The target was the molybdate transport system regulatory protein from Pseudomonadota.

Target sequence: MKTSARNQFLGRVKSLRKGAINAEVVLDIGGGDELAAVVTNDSIDQLALKPGIEAYALIKAPWVIVTTDTSLKTSARNRLCGTVVRCQEGAINGEVVIELPGGKLVVATVTNESIHDLGLAKGTHACALIKASHVILAVPS

Starting minibinder sequence: RSYDEAVRRAQREVLALRRRYGGERNRRIFTRERDRLADRLRRAAGISEAEAFDILAEALNQSV

Predicted starting complex, target first:
């Protein structure tokens, strides 16, 4: 699948929990990692999402928040921690890539200042924080 | 033709590396071999280091 999203993870639907108009979908993306998405109930029907089917999670790199603070607790449903394997400054914004224990790679676009302030470099332990409503689900054709 | 072949080969190889060097114990070896593969892809396909890394990252992320 090709999109402009820098993060495209293939996973398998582990669970669905419907609310009144929105649902939480949990994807197993392998290696012990999961992603939670909040989508409309209509999306569940249109995509025929149910436990066991494959789906992609799409996440734009600027919507990934990076922290090195292991004590931080947030309302973000997704906290994916690993090792920085790529850290490249750009003109104003840079790119940080975190390798998860299962080998998946999370790409974040952050300011150059954040790279310096957080001490991000290859080998740094860091966590990606991703809001569940920022995860877009797609199904393979 | 050589671009498409180089990309498909690298995608297969990175998944084979993940199968061979799976798990936390082998993470450092996997990372090293993936980086070496990215460099080979960069040269074979005539693309930037960033593009080669992205191709491998997509293959890894879009498979379980």
């Amino acid at each position: 699948m090709k999109t402009s999203a820098r993060n495209q993870f293939l996973g398998r639907v582990k669970s669905l929990r419907k609310g009144a108009i929105n649902a939480e979908v949990v994807l197993d993306i392998g290696g012990g990692d999961e992603l939670a998405a909040v989508v409309t109930n209509d999306s569940i029907d249109q995509l025929a999402l149910k436990p066991g089917i494959e789906a992609y999670a799409l996440i734009k790199a600027p919507w990934v928040i990076v922290t090195t603070d292991t004590s931080l607790k947030t309302s973000a449903r997704n906290r994916l921690c690993g090792t920085v394997v790529r850290c490249q400054e750009g003109a104003i914004n840079g790119e940080v890539v975190i390798e998860l224990p299962g080998g998946k790679l999370v790409v974040a676009t952050v300011t150059n200042e954040s790279i310096h302030d957080l001490g991000l470099a290859k080998g740094t332990h860091a966590c990606a924080l991703i809001k569940a409503s920022h995860v877009i689900l797609a199904v393979p054709s | 033709r050589s671009y498409d072949e180089a990309v498909r080969r690298a995608q297969r190889e990175v998944l084979a590396l993940r199968r061979r060097y799976g798990g936390e114990r082998n993470r450092r070896i996997f990372t090293r071999e993936r980086d070496r593969l990215a460099d080979r892809l960069r040269r074979a396909a005539g693309i930037s280091e960033a593009e080669a890394f992205d191709i491998l990252a997509e293959a890894l992320n879009q498979s379980v």

All structures and binding outcomes described here were computed predictions rather than measurements.

The first step was Phe53Met, and its predicted effect on binding was unfavorable. In the binder's third helix, Phe53 had rested against target Arg86, Val97 and Leu105, whereas methionine reached only Arg86. Packing on target Leu105 also passed from binder Asn61 to Leu60, and binder Arg27 drew away from target Glu99. A broad ring probably covered this largely nonpolar patch better than a thin, flexible chain. The starting design remained the template, the best design so far and the basis for the next swap.

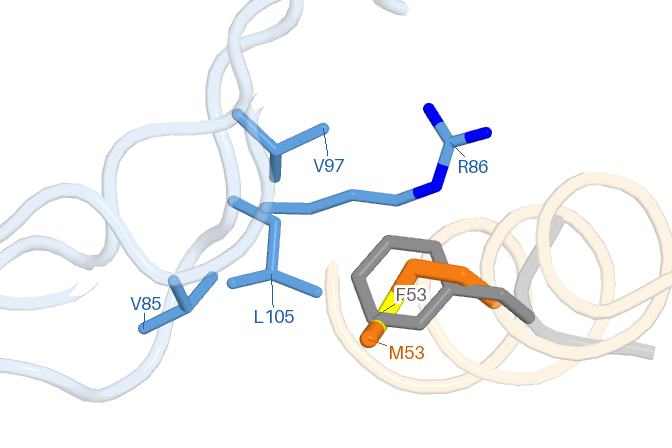
Phe53Met is shown near target Val85, Arg86, Val97 and Leu105, with the old side chain in gray, the new one in orange and target residues in blue. Throughout, dashed lines are the polar contacts of just the one model drawn; some don't hold up in repeat predictions, and the text doesn't count them.

The Arg27His+Ala50Leu variant was predicted to bind about as well as the template. In the binder's second helix, Arg27 had lain against target Glu99 and hydrogen-bonded to the backbone of target Pro101. Histidine touched both and bonded to Glu99 instead, plausibly an even trade. In the third helix, leucine only grazed target Arg86, as alanine had. Neither swap was kept.

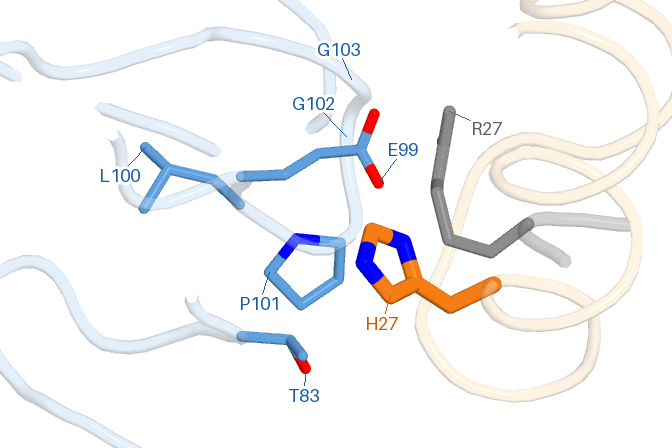
Arg27His is shown with target Thr83 and the stretch from Glu99 to Gly103.

Next came Arg34Val, which tended to worsen predicted binding. Arg34, in the binder's second helix, had formed a salt bridge with target Glu99, while the short, uncharged valine found no lasting partner. Binder Arg27 also stopped packing against Glu99. This acidic site appeared to favor a long, positively charged side chain, and the arginine stayed.

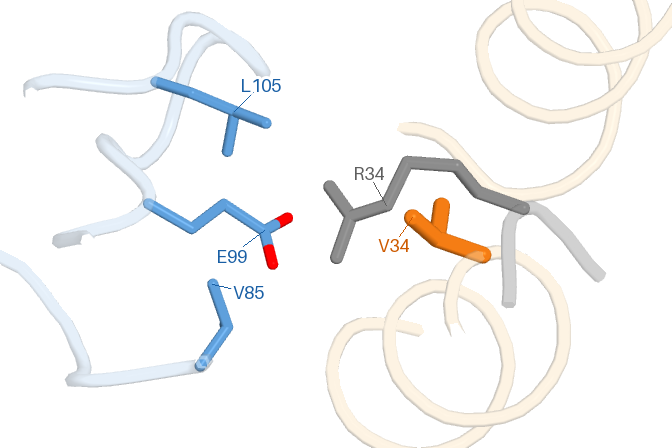
Arg34Val is shown with target Val85, Glu99 and Leu105.

Arg27Met+Thr31Pro appeared to impair modelled binding. In the template, these second-helix residues had hydrogen-bonded to the target, Arg27 to the Pro101 backbone and Thr31 to Glu99. The variant could not be placed reliably, so its contacts were unknown. Neither new side chain could donate such a bond, and proline may have distorted the helix, but the two effects could not be separated. Both swaps were dropped.

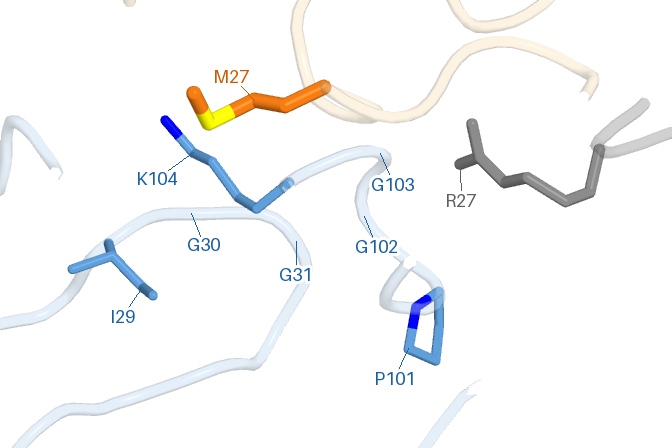
Arg27Met is shown with the variant laid onto the template's pose, near target Ile29 to Gly31 and Pro101 to Lys104.

For Ala57Pro, the predicted effect was strongly unfavorable. Ala57 had sat against target Leu105 from within the binder's third helix, and with proline there, no dependable arrangement of the complex emerged. Proline lacks the backbone amide hydrogen that a helix uses for its internal bonds, so it probably disturbed the helix just where it met the target. The template was unchanged.

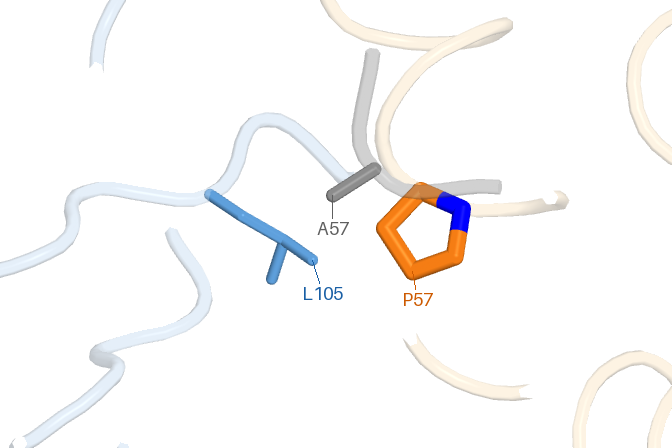
Ala57Pro is shown beside target Leu105.

The Gln62Thr variant was expected to bind the target about as well as the template. At the end of the binder's third helix, Gln62 had hydrogen-bonded to the backbone of target Met1 and touched target Gln8 and Tyr56. The shorter threonine retained only Gln8. New packing of binder Arg34 on target Val85, and of binder Leu60 on target Leu105, may have offset the loss. The swap was not adopted at this step.

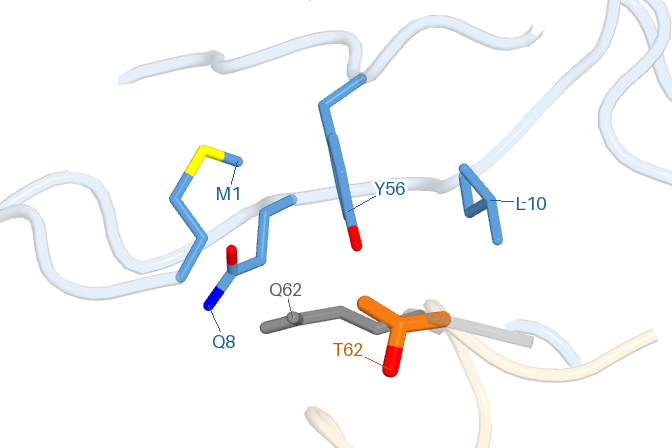
Gln62Thr is shown with target Met1, Gln8, Leu10 and Tyr56.

The following step introduced Asn61His, which greatly worsened predicted binding. Asn61, in the binder's third helix, had nestled against target Phe9 and Leu105 and hydrogen-bonded to the Leu105 backbone. Its own backbone had bonded to target Lys104 and to the backbone of target Leu10. The histidine variant had no trustworthy position on the target. A bulkier ring presumably could not reproduce the fit and bonding geometry of the small amide, and asparagine was retained.

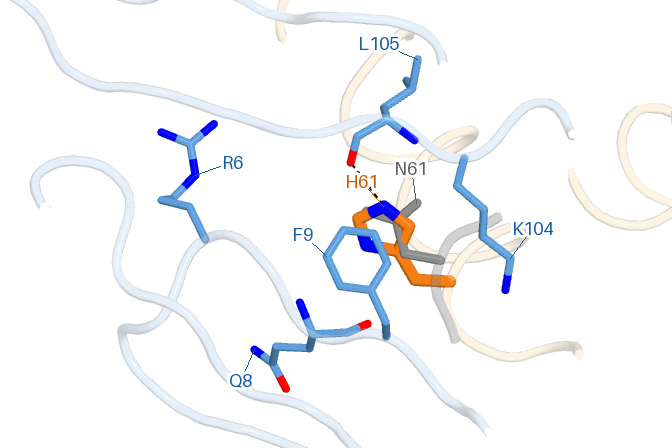
Asn61His is shown with target Arg6, Gln8, Phe9, Lys104 and Leu105.

Val64Asn appeared to improve computed binding. In the loop that ended the binder, valine had leaned on target Leu10, whereas asparagine hydrogen-bonded to target Lys104. Elsewhere, binder Glu49 and Leu60 gained packing on target Arg86 and Leu105, respectively, while binder Phe53 lost it on target Val97 and binder Asn61 on Leu105. An amide able to accept a bond from lysine may have suited this chain end better than a nonpolar group, although the other shifts could also have contributed. This variant became the template.

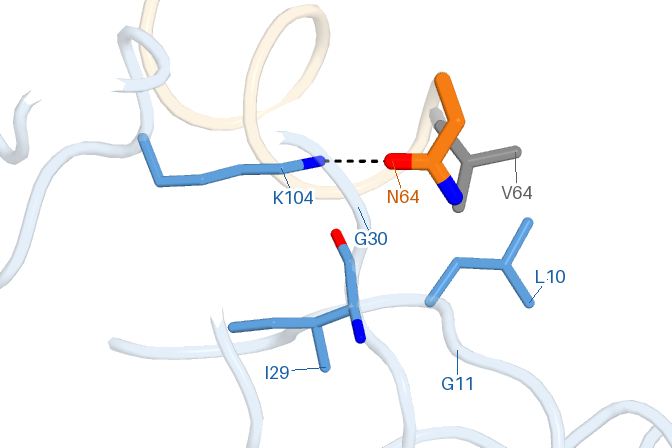
Val64Asn is shown with target Leu10, Gly11, Ile29, Gly30 and Lys104.

For Arg36Ala, the predicted effect was neutral. Neither residue at this position in the binder's second helix held a persistent contact with the target, which probably explained why removing the charge mattered little. The swap was not kept.

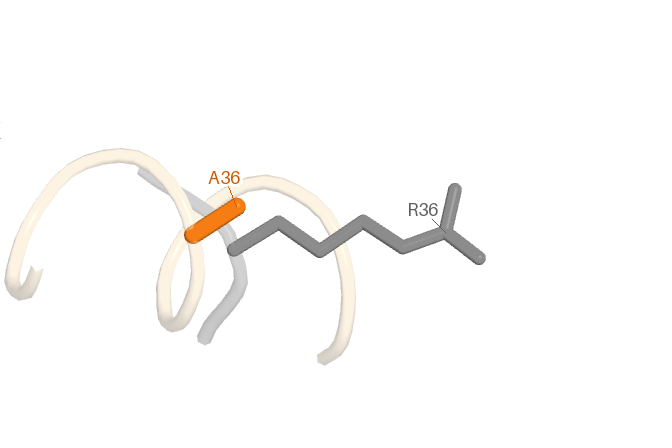
Arg36Ala is shown, with no target residue close enough to be drawn.

The Phe30Gly+Glu49Arg+Gln62Glu variant was predicted to bind far worse. Binder Phe30, in the second helix, had packed against target Glu99. In the third helix, Glu49 had formed a salt bridge with target Arg86, and Gln62 had engaged target Met1, Gln8 and Tyr56. The variant's placement was too uncertain to assign new contacts. Glycine may have loosened its helix as well as removing a ring, arginine may have repelled Arg86, and glutamate added a charge at the interface. No single cause could be isolated, and all three swaps were discarded.

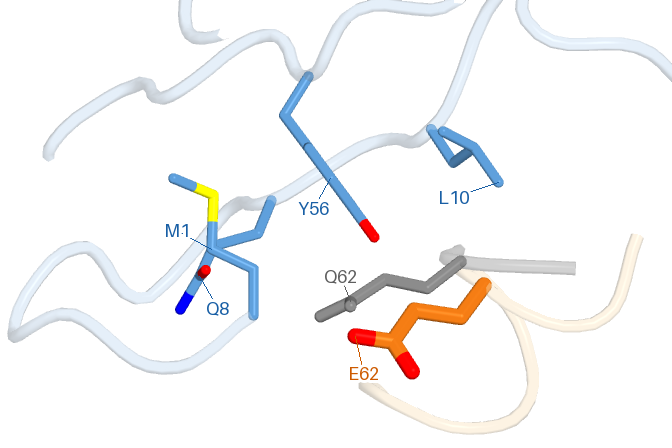
Gln62Glu is shown with the variant laid onto the template's pose, near target Met1, Gln8, Leu10 and Tyr56.

Then came Ala50Tyr+Glu58Phe+Asn64Leu, which sharply worsened modelled binding. In the binder's third helix, Ala50 had only brushed target Arg86 and Glu95; tyrosine packed against both and hydrogen-bonded to target Arg6 and Glu95. Further along, Glu58Phe exchanged a salt bridge with target Lys2 for packing on target Gln8. At the binder's end, leucine gave up the bond to target Lys104 and settled against target Leu10, Gly11 and Ile29.

The backbone of binder Leu60 also lost its bond to Lys104, and binder Phe30 left target Glu99. Binder Phe53 regained target Val97, and binder Gln62 moved its bond from the backbone of target Met1 to that of Gln8. The lost bonds to the lysines may have outweighed the added contacts, but this did not clearly explain so large a decline or implicate one swap. The template stood.

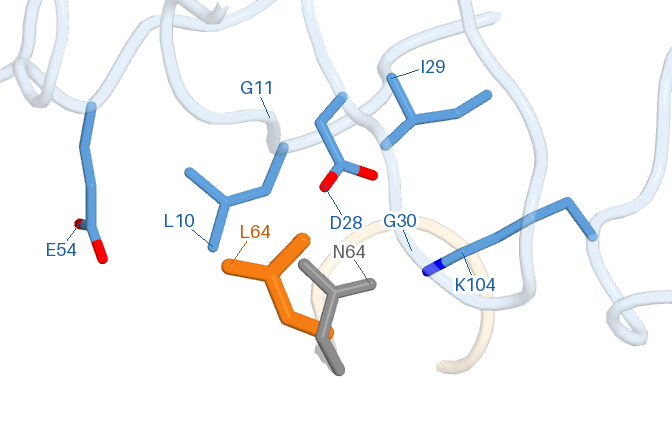
Asn64Leu is shown with target residues including Leu10, Gly11, Ile29 and Lys104.

Thr31Ser+Gln62Thr appeared to improve predicted binding. In the binder's second helix, Thr31 had hydrogen-bonded to target Glu99, while serine only skimmed it and target Val85. At the end of the third helix, threonine kept the packing on target Gln8 and Tyr56 but lost the bond to target Met1. The backbone of binder Ser63 also released target Lys104. These losses did not explain the gain. Gln62Thr alone had been neutral, but on an earlier template, so serine could not be given sole credit. Both swaps were carried forward.

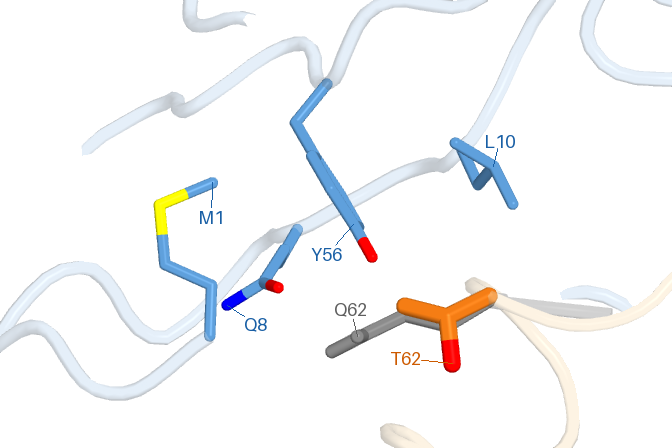
Gln62Thr is shown beside target Met1, Gln8, Leu10 and Tyr56.

The computed effect of Glu58Tyr on binding was neutral. In this template, Glu58 of the binder's third helix had made only glancing contact with target Met1 and Lys2. Tyrosine hydrogen-bonded to the Met1 backbone and lay against target Gln8. Binder Phe53 gained packing on target Val85 and Val97, and binder Ser63 recovered its backbone bond to target Lys104. Why these additions brought no advantage was unclear, and the swap was set aside.

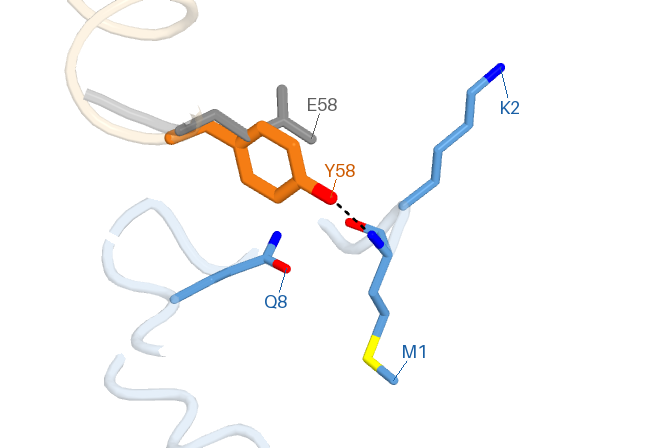
Glu58Tyr is shown with target Met1, Lys2 and Gln8.

The Ser2Thr variant was predicted to bind about as well as the template. At the start of the binder's first helix, one small hydroxyl-bearing residue replaced another, and neither engaged the target steadily. Serine was retained.

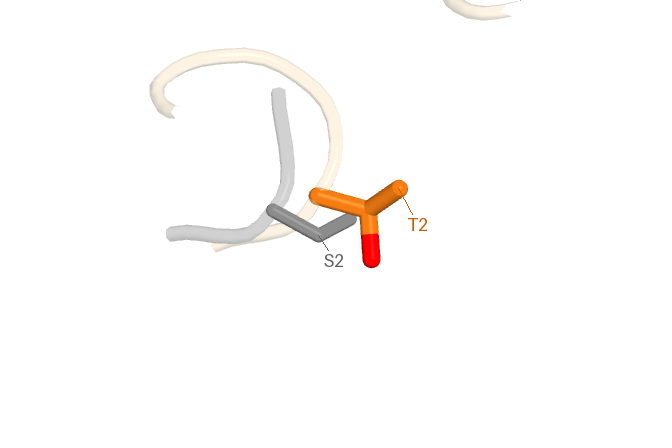
Ser2Thr is shown, with no target residue near enough to be drawn.

Another step combined Phe53Tyr+Ile55Met+Glu58Leu, which tended to improve predicted binding. All three lay in the binder's third helix. Tyr53 rested on target Arg86 as phenylalanine had, preserving the ring that methionine had lacked there. Binder position 55 had no lasting target contact before or after. Binder Leu58 packed against target Gln8, replacing the faint contacts of glutamate with target Met1 and Lys2. Since tyrosine had also reached Gln8 without benefit, that contact alone seemed insufficient. Leucine and methionine both favor helices and may have steadied this one, but no swap was isolated. All three entered the template.

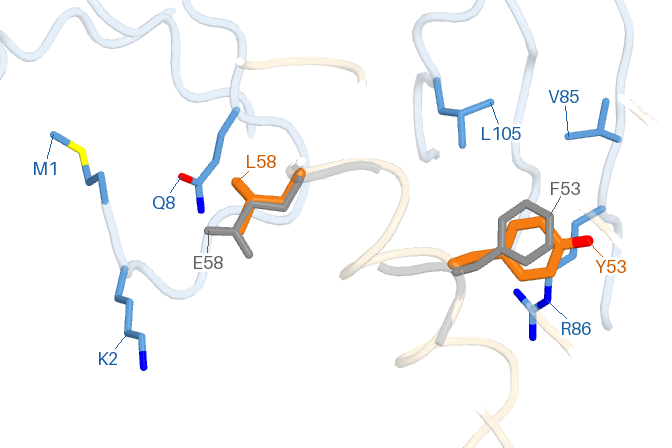
Phe53Tyr and Glu58Leu are shown with target Met1, Lys2, Gln8, Val85, Arg86 and Leu105.

Arg9Val appeared to have little effect on modelled binding. Neither residue at this position in the binder's first helix stayed in contact with the target. Binder Phe30 lost its packing on target Glu99, apparently at little cost. The swap was not kept.

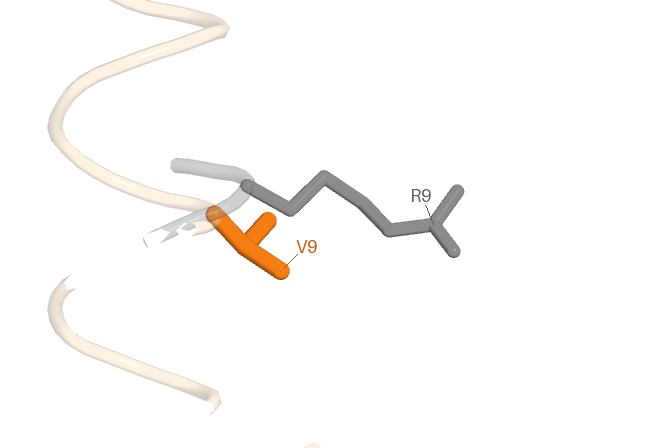
Arg9Val is shown, with no target residue within drawing range.

The best design overall carried Thr31Ser+Phe53Tyr+Ile55Met+Glu58Leu+Gln62Thr+Val64Asn. It was predicted to bind far better than the starting design, and its interface was modelled with confidence.

Final sequence: RSYDEAVRRAQREVLALRRRYGGERNRRIFSRERDRLADRLRRAAGISEAEAYDMLALALNTSN

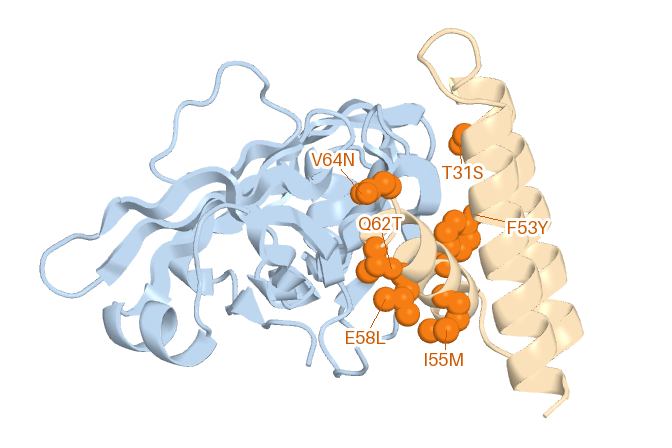
The whole final complex is shown with the target in pale blue, the binder in pale orange and the side chains that differ from the start as orange spheres.

Taken together, the predictions favored a binder whose third helix carried most of the interface. They favored asparagine at binder position 61, set against target Phe9 and bonded to the backbones of target Leu10 and Leu105, along with alanine at 57 against Leu105 and an aromatic ring at 53 against target Arg86. In the second helix they favored arginine at 34, paired with target Glu99. The best design also matched binder Asp35, Glu49 and Asp54 to target Lys122, Arg86 and Arg6, respectively, although these salt bridges were never tested singly.

At binder position 64, asparagine was preferred to valine, though its bond to target Lys104 did not persist in the final model. Binder Ser31 with Thr62, and Tyr53 with Met55 and Leu58, were favored only as groups. The predictions argued against proline in the contacting helices, histidine at 61, and removal of the ring at 53 or the arginine at 34. They gave little reason to change binder positions 2, 9 or 36, or to add large side chains merely to touch more of the target.